# A minibinder for the helices and strand of a Bro-N domain protein

Trp78, the only tryptophan in the target sequence, lay in a helical surface alongside Tyr61 and Phe75. The target, a bacterial Bro-N domain-containing protein, also offered a strand whose backbone was available for pairing.

Target sequence: MPTKPETFFVGKDVALALGDSKPENAISTHVDIEDKTTTLIQGTGSNYKSKVVIINESGLYSLILSSKLPQAKAFKRWVTSEVLPQIRQTGG

Starting minibinder, 90 residues: MSVEEFFEYMKNNKDEILSMLDEFEKVEIKKAKSKEEKKEVRMLFGGLMLLVYAVNEDYEQAMRVAEELAKISGHPIKIILIPKEEEESN

Predicted complex (target, then binder):
Amino acid sequence: MPTKPETFFVGKDVALALGDSKPENAISTHVDIEDKTTTLIQGTGSNYKSKVVIINESGLYSLILSSKLPQAKAFKRWVTSEVLPQIRQTGG
Amino acid sequence: MSVEEFFEYMKNNKDEILSMLDEFEKVEIKKAKSKEEKKEVRMLFGGLMLLVYAVNEDYEQAMRVAEELAKISGHPIKIILIPKEEEESN
């Protein structure tokens, strides 16, 4: 079985898609240091590689939930009131 | 609540959480006051669905959702898979 790779997202892509006009600020403000790193990726149609910030799954979650939308707050509340009790309810 | 506990829930309850996210989105879209707010709601819940697929290592569906979000937002989202062994130096 092949080793499962770790999933990352280009941080500025996510921030721009979420409507942030200053993606570097969004990442620095909302994504913890352990959830981001710099990597080299190949530029379009060339051998040039560029340094970009990438974020892991926890970083993606943090960035999505940094939204000030009431819907993000509602989702966080749903996790606390519905999901967490189901996890703690074990067949004991 | 820890993020790890929630991620474990997503791994064990993939279809349930995806269904709940879809229903949540439908309810919140009805509350949205503008086309811009509806777009923001779609991006929020679409992003959460992307996360569920990524956590479940369903990369085909994760890429499909990322493409859909790119259409909604106008901004491509690149997913990068890094083999764990090649980046260790210490």

The binder laid three helices against the target and paired a short strand with the target's own. All structures and binding effects described here were computed, and only experiments could confirm them. Each variant carried two replacements in the template, meaning the best design up to that point.

## The second and fourth helices

Replacing methionine 20 with isoleucine and tyrosine 59 with histidine gave a binder predicted to be on par with the template. Binder Ile20, in the second helix, rested on target Trp78 as methionine had. In the fourth helix, Tyr59 had only grazed target Pro5 and Thr7, whereas histidine lay against the proline and hydrogen-bonded to the threonine. The closer fit brought no net advantage, and the starting design remained the template.

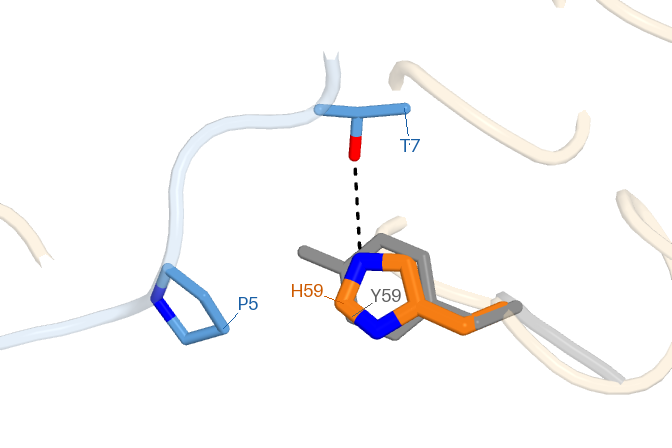
Tyrosine 59 to histidine beside target Pro5 and Thr7, with the old side chain gray, the new one orange and target residues blue. Only one of the repeated predictions is pictured each time, with dashes for its possible hydrogen bonds; some don't hold up in repeat predictions, and the text doesn't count them.

## The helical face

When phenylalanine 6 to tyrosine and phenylalanine 45 to aspartate were introduced, the prediction was far looser binding. Binder Phe6 had nestled among target Tyr61, Phe75, Val79 and Val83, while Phe45 had leaned on target Gln71. The variant could not be placed reliably, so its contacts were unknown. A hydroxyl or a charge may have been costly to bury where a plain ring had been.

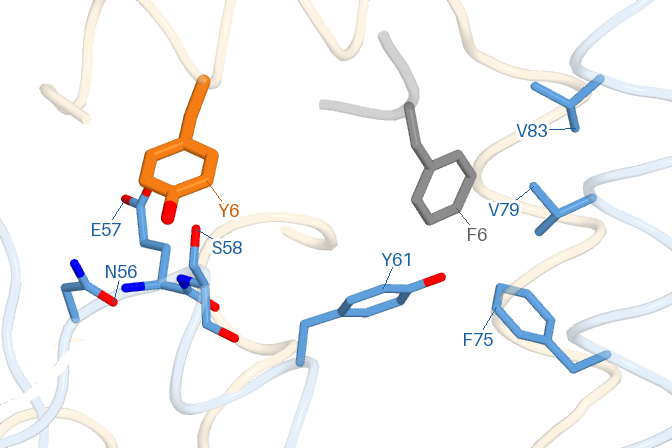
Phenylalanine 6 to tyrosine, overlaid on the template's pose near target Tyr61, Phe75, Val79 and Val83.

Against the target, phenylalanine 6 to arginine with glutamate 40 to aspartate made for a worse predicted binder. Binder Arg6 hydrogen-bonded to target Tyr61 but gave up Phe75, Val79 and Val83, whereas binder Asp40 preserved the contact with target Leu69. Lost nonpolar packing in the first helix seemed the likelier cause, although neither replacement was tested alone.

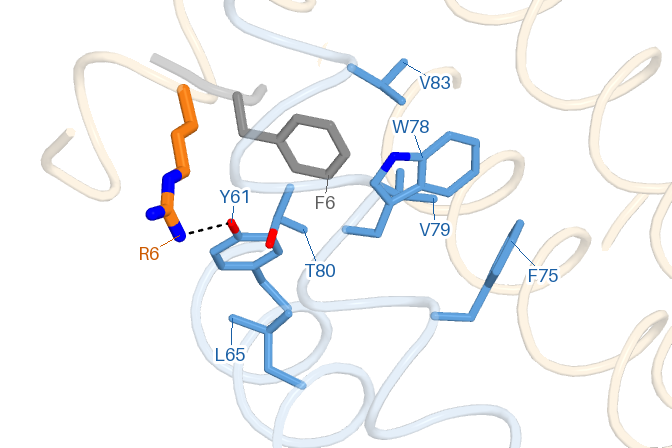
Phenylalanine 6 to arginine, with target Tyr61, Phe75, Val79 and Val83.

Following valine 41 to tyrosine and leucine 51 to histidine, both in the third helix, the design was expected to bind more weakly. Binder Tyr41 still met target Gln71. His51 kept leucine's target neighbors, Glu57, Leu60 and Tyr61, and added a hydrogen bond to the glutamate's backbone. That bond may not have repaid the burial of a polar ring, and binder Phe6 also lost touch with target Phe75.

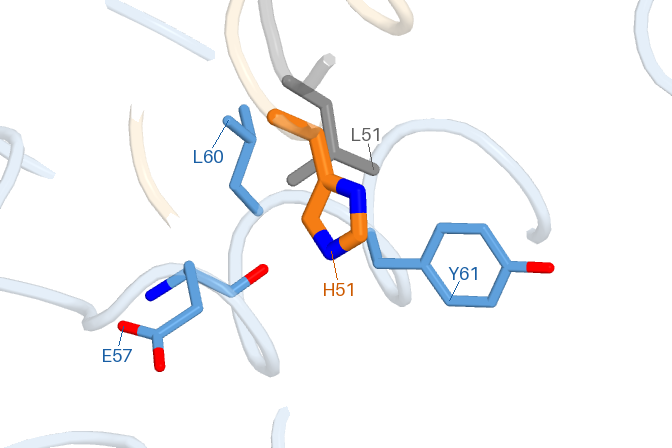
Leucine 51 to histidine among target Glu57, Leu60 and Tyr61.

## The rim and its loops

Glutamate 28 to histidine with serine 73 to tryptophan rendered the binder less potent in predicted binding. Binder His28 stayed against target Gln71. At the end of the fourth helix, Trp73 reached target Leu16 as well as serine's partner, Ala17, but binder His75 lost both. The bulky indole may simply have displaced a useful neighbor.

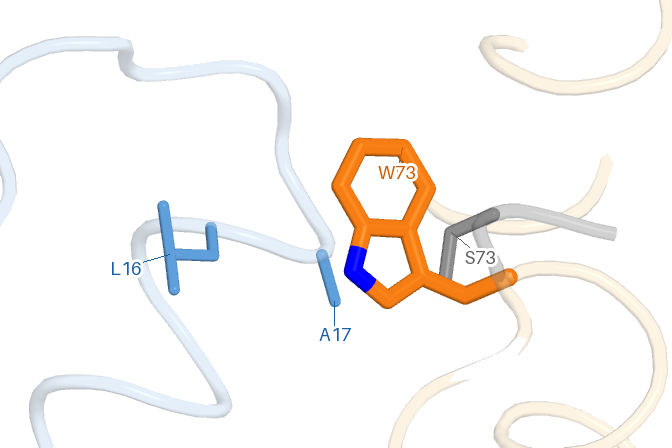
Serine 73 to tryptophan beside target Leu16 and Ala17.

With glutamate 28 to arginine and glutamate 57 to aspartate, the variant was modelled to bind much as before. Binder Arg28 exchanged packing against target Gln71 for a hydrogen bond. Binder Asp57, in a loop, retained the salt bridge to target Lys4 but sat near the like charge of target Glu57. These polar adjustments may have cancelled, or each may have mattered little.

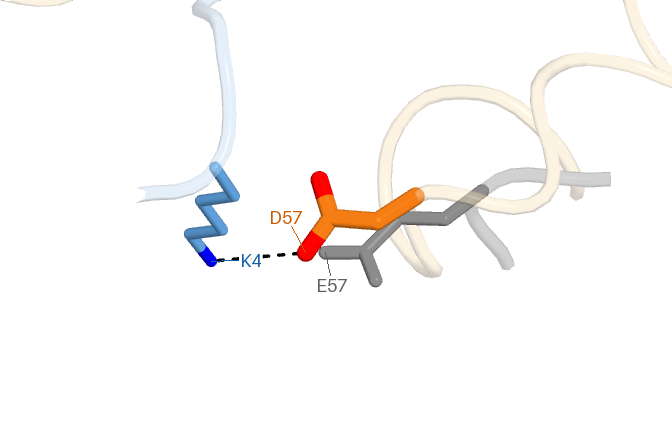
Binder glutamate 57 to aspartate beside target Lys4.

Isoleucine 77 to glutamate and lysine 78 to serine produced a binder computed to be far looser than the template. In the loop before the binder's strand, Ile77 had covered target Ala17, and the Lys78 backbone had hydrogen-bonded to target Val10 and Asp13. No dependable arrangement of the complex emerged. Adding an acid and removing a base near target Asp13 plausibly caused repulsion, on top of the loss of nonpolar surface.

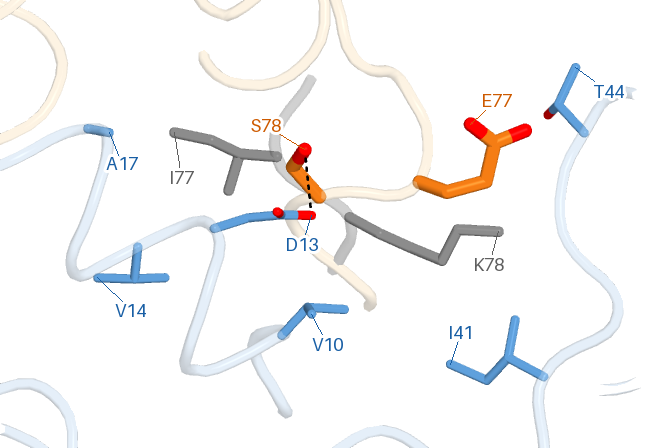
Isoleucine 77 to glutamate and lysine 78 to serine, with target Val10, Asp13, Ala17 and Ile41.

## Between the target's helices and strand

Introducing phenylalanine 24 to isoleucine and tyrosine 59 to arginine left predicted binding about steady. Binder Ile24 held on to target Trp78 but no longer reached Ala74. Binder Arg59 engaged target Pro5 more closely than tyrosine had, hydrogen-bonding to its backbone. In this pairing, a smaller hydrophobic group apparently sufficed beside the tryptophan.

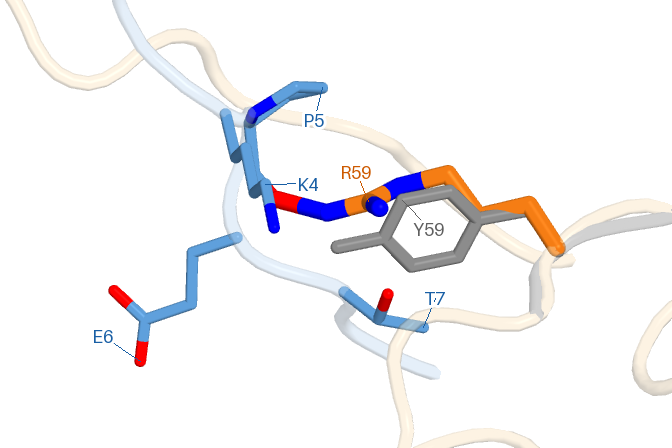
Tyrosine 59 to arginine near target Lys4, Pro5, Glu6 and Thr7.

Leucine 48 to phenylalanine with alanine 54 to arginine made for essentially unchanged computed affinity. Binder Phe48 kept target Ile64 and Phe75 but lost Tyr61. Where alanine had merely touched target Glu57, Arg54 formed a salt bridge, also reaching target Phe9 and the backbone of Thr7. Losses elsewhere, including binder Phe6 against target Phe75, may have offset these gains.

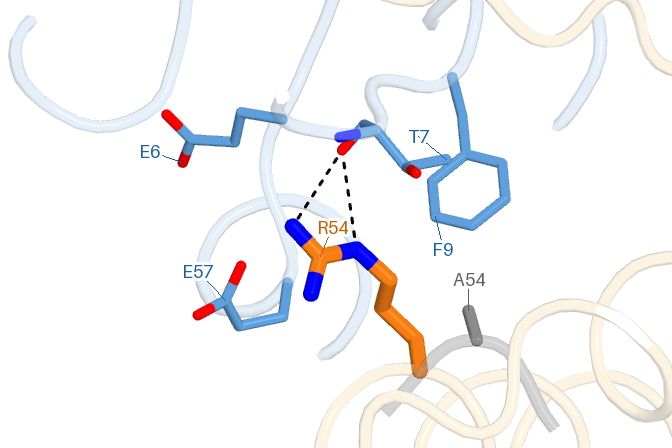
Alanine 54 to arginine among target Thr7, Phe9 and Glu57.

After phenylalanine 6 to methionine and glutamate 28 to threonine, the design was predicted to bind more weakly. Binder Met6 retained target Tyr61 and Val79 but missed Phe75 and Val83, and Thr28 let go of target Gln71 without finding another stable partner. Either loss could have contributed, but a flexible chain seemed an incomplete substitute for the broad phenyl ring.

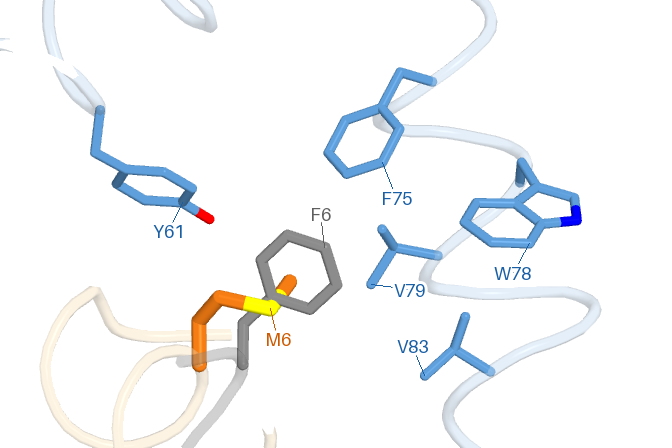
Phenylalanine 6 to methionine, with target Tyr61, Phe75, Val79 and Val83.

Leucine 44 to phenylalanine with glutamate 57 to glycine rendered predicted binding neither appreciably stronger nor weaker. Binder Phe44 added target Ile64 and Phe75 to leucine's partners, Gln71 and Ala72. Glycine, meanwhile, removed the salt bridge to target Lys4. A gain in packing could have masked a loss in the loop, but this variant could not separate the two.

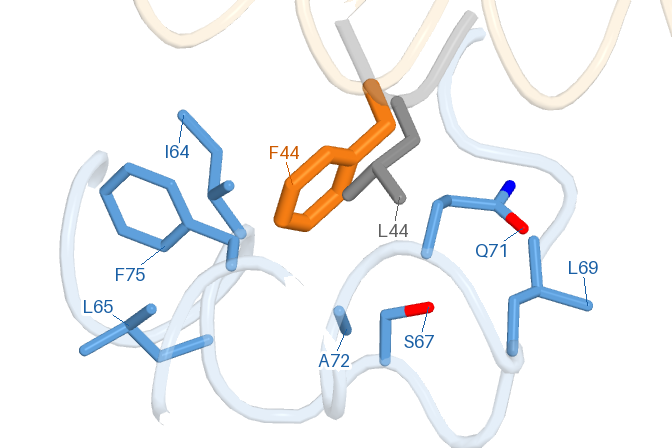
Leucine 44 to phenylalanine among target Ile64, Gln71, Ala72 and Phe75.

With alanine 54 to glutamine and glutamate 57 to glutamine, the binder was expected to hold the target less avidly. Binder Gln54 reached beyond target Glu57 to Phe9 and hydrogen-bonded to the target's Thr7 backbone, much as arginine had, but made no salt bridge. Binder Gln57 only brushed target Lys4. Because the glycine variant had lost that charge pair without an overall penalty, the contacts did not fully explain the decline.

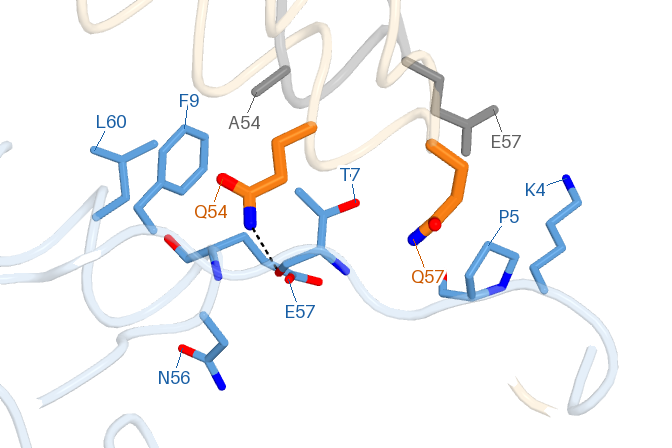
Alanine 54 to glutamine and glutamate 57 to glutamine near target Lys4, Thr7, Phe9 and Glu57.

## The paired strand and the third helix

Isoleucine 77 to alanine and isoleucine 82 to alanine yielded a binder predicted to be far looser than the template. Binder Ala77 fell short of target Ala17 and scarcely met Asp13. Binder Ala82 lost both the packing against target Phe8 and the backbone hydrogen bond with Glu6. Alanine can form that bond equally well, which suggested that one or both isoleucines had helped hold the strand in place.

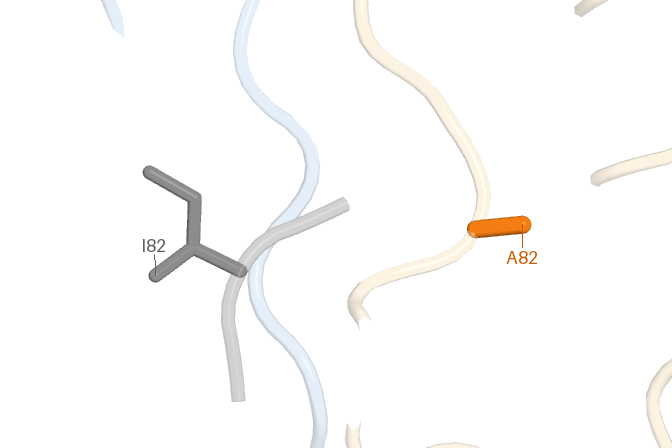
Isoleucine 82 to alanine, with the old binder overlaid on the new pose and no target residue near enough to draw.

When phenylalanine 45 to glutamate and valine 55 to serine were introduced, modelled binding became much looser. Binder Phe45 and Val55 had rested on target Gln71 and Glu57, respectively, and the variant's placement was too uncertain to interpret. Both variants with an acid at position 45 had now behaved this way, hinting that the ring supported the binder's helical packing, though each carried a second replacement.

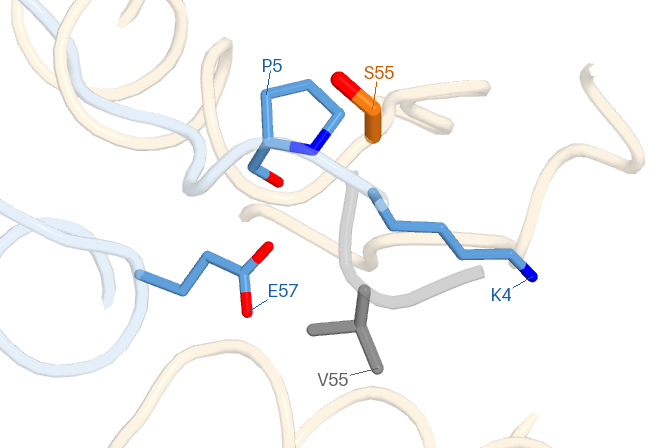
Valine 55 to serine, overlaid on the template's pose near target Lys4, Pro5 and Glu57.

Against the target, methionine 43 to isoleucine with tyrosine 59 to histidine made for a better predicted binder. Binder Ile43 traded target Ala17 for the larger hydrophobic side chains of Leu18 and Leu69. Binder His59 hydrogen-bonded to target Thr7 and also to the Pro5 backbone. The same histidine had brought no net gain alongside Ile20, so the benefit may have come from Ile43 or from the combination. This variant became the template.

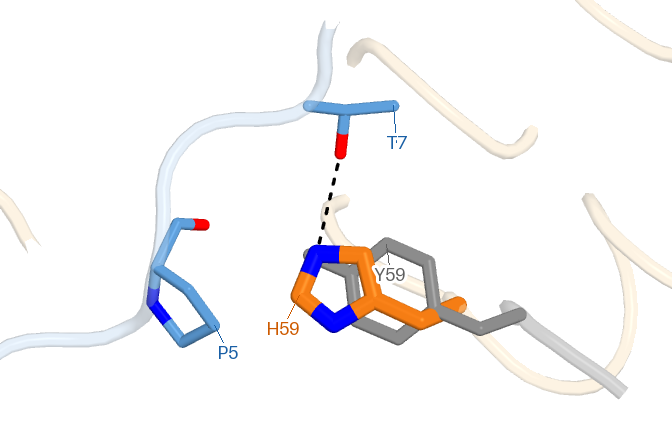
Tyrosine 59 to histidine next to target Pro5 and Thr7.

Following leucine 44 to phenylalanine and lysine 78 to arginine, the design was predicted to bind more strongly than that template. Binder Leu44 had touched target Leu69 and Gln71, and phenylalanine added Ile64, Ala72 and Phe75. Binder Arg78 preserved lysine's backbone hydrogen bonds and its packing against target Val10 and Ile41, while gaining a salt bridge to Asp13. Phe44 had earlier been neutral in company with Gly57, so neither fuller packing nor the charge pair could take sole credit. Both replacements were carried forward.

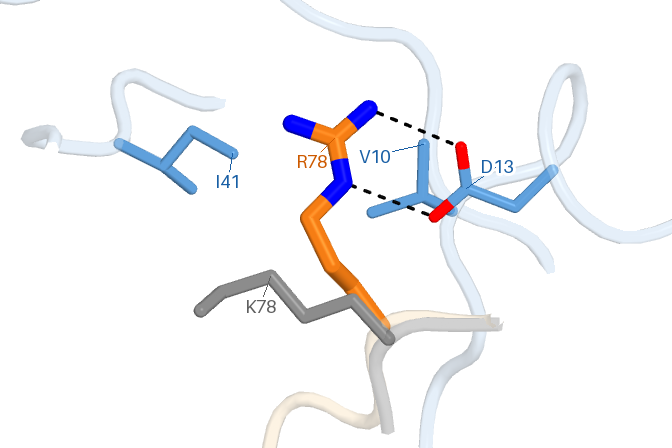
Lysine 78 to arginine beside target Val10, Asp13 and Ile41.

## The whole interface

The best design combined Ile43, Phe44, His59 and Arg78. It was predicted to bind far better than the starting design, with a confidently modelled interface.

Final sequence: MSVEEFFEYMKNNKDEILSMLDEFEKVEIKKAKSKEEKKEVRIFFGGLMLLVYAVNEDHEQAMRVAEELAKISGHPIRIILIPKEEEESN

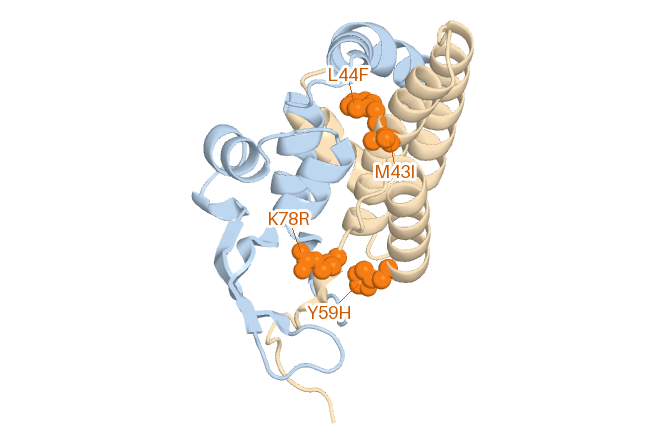
The final complex, with the target pale blue, the binder pale orange and side chains that differ from the start as orange spheres.

The predictions favored broad nonpolar coverage of the target's helices. That meant binder Phe6 against target Phe75, Trp78, Val79 and Val83, binder Phe44 against target Ile64 and Phe75, and aliphatic side chains at binder positions 43 and 51. Along the target's strand, they favored backbone pairing supported by binder Ile77 and Ile82, with His59 bonding to target Thr7 and Arg78 facing target Asp13.

Variants fared worse in prediction when they replaced binder Phe6, put an acid at position 45 or 77, introduced histidine at 51 or tryptophan at 73, or trimmed the two isoleucines to alanine. Because replacements came in pairs, these preferences remained inferences. Extra hydrogen bonds did not reliably help, and the favored designs added them while keeping the hydrophobic surface covered.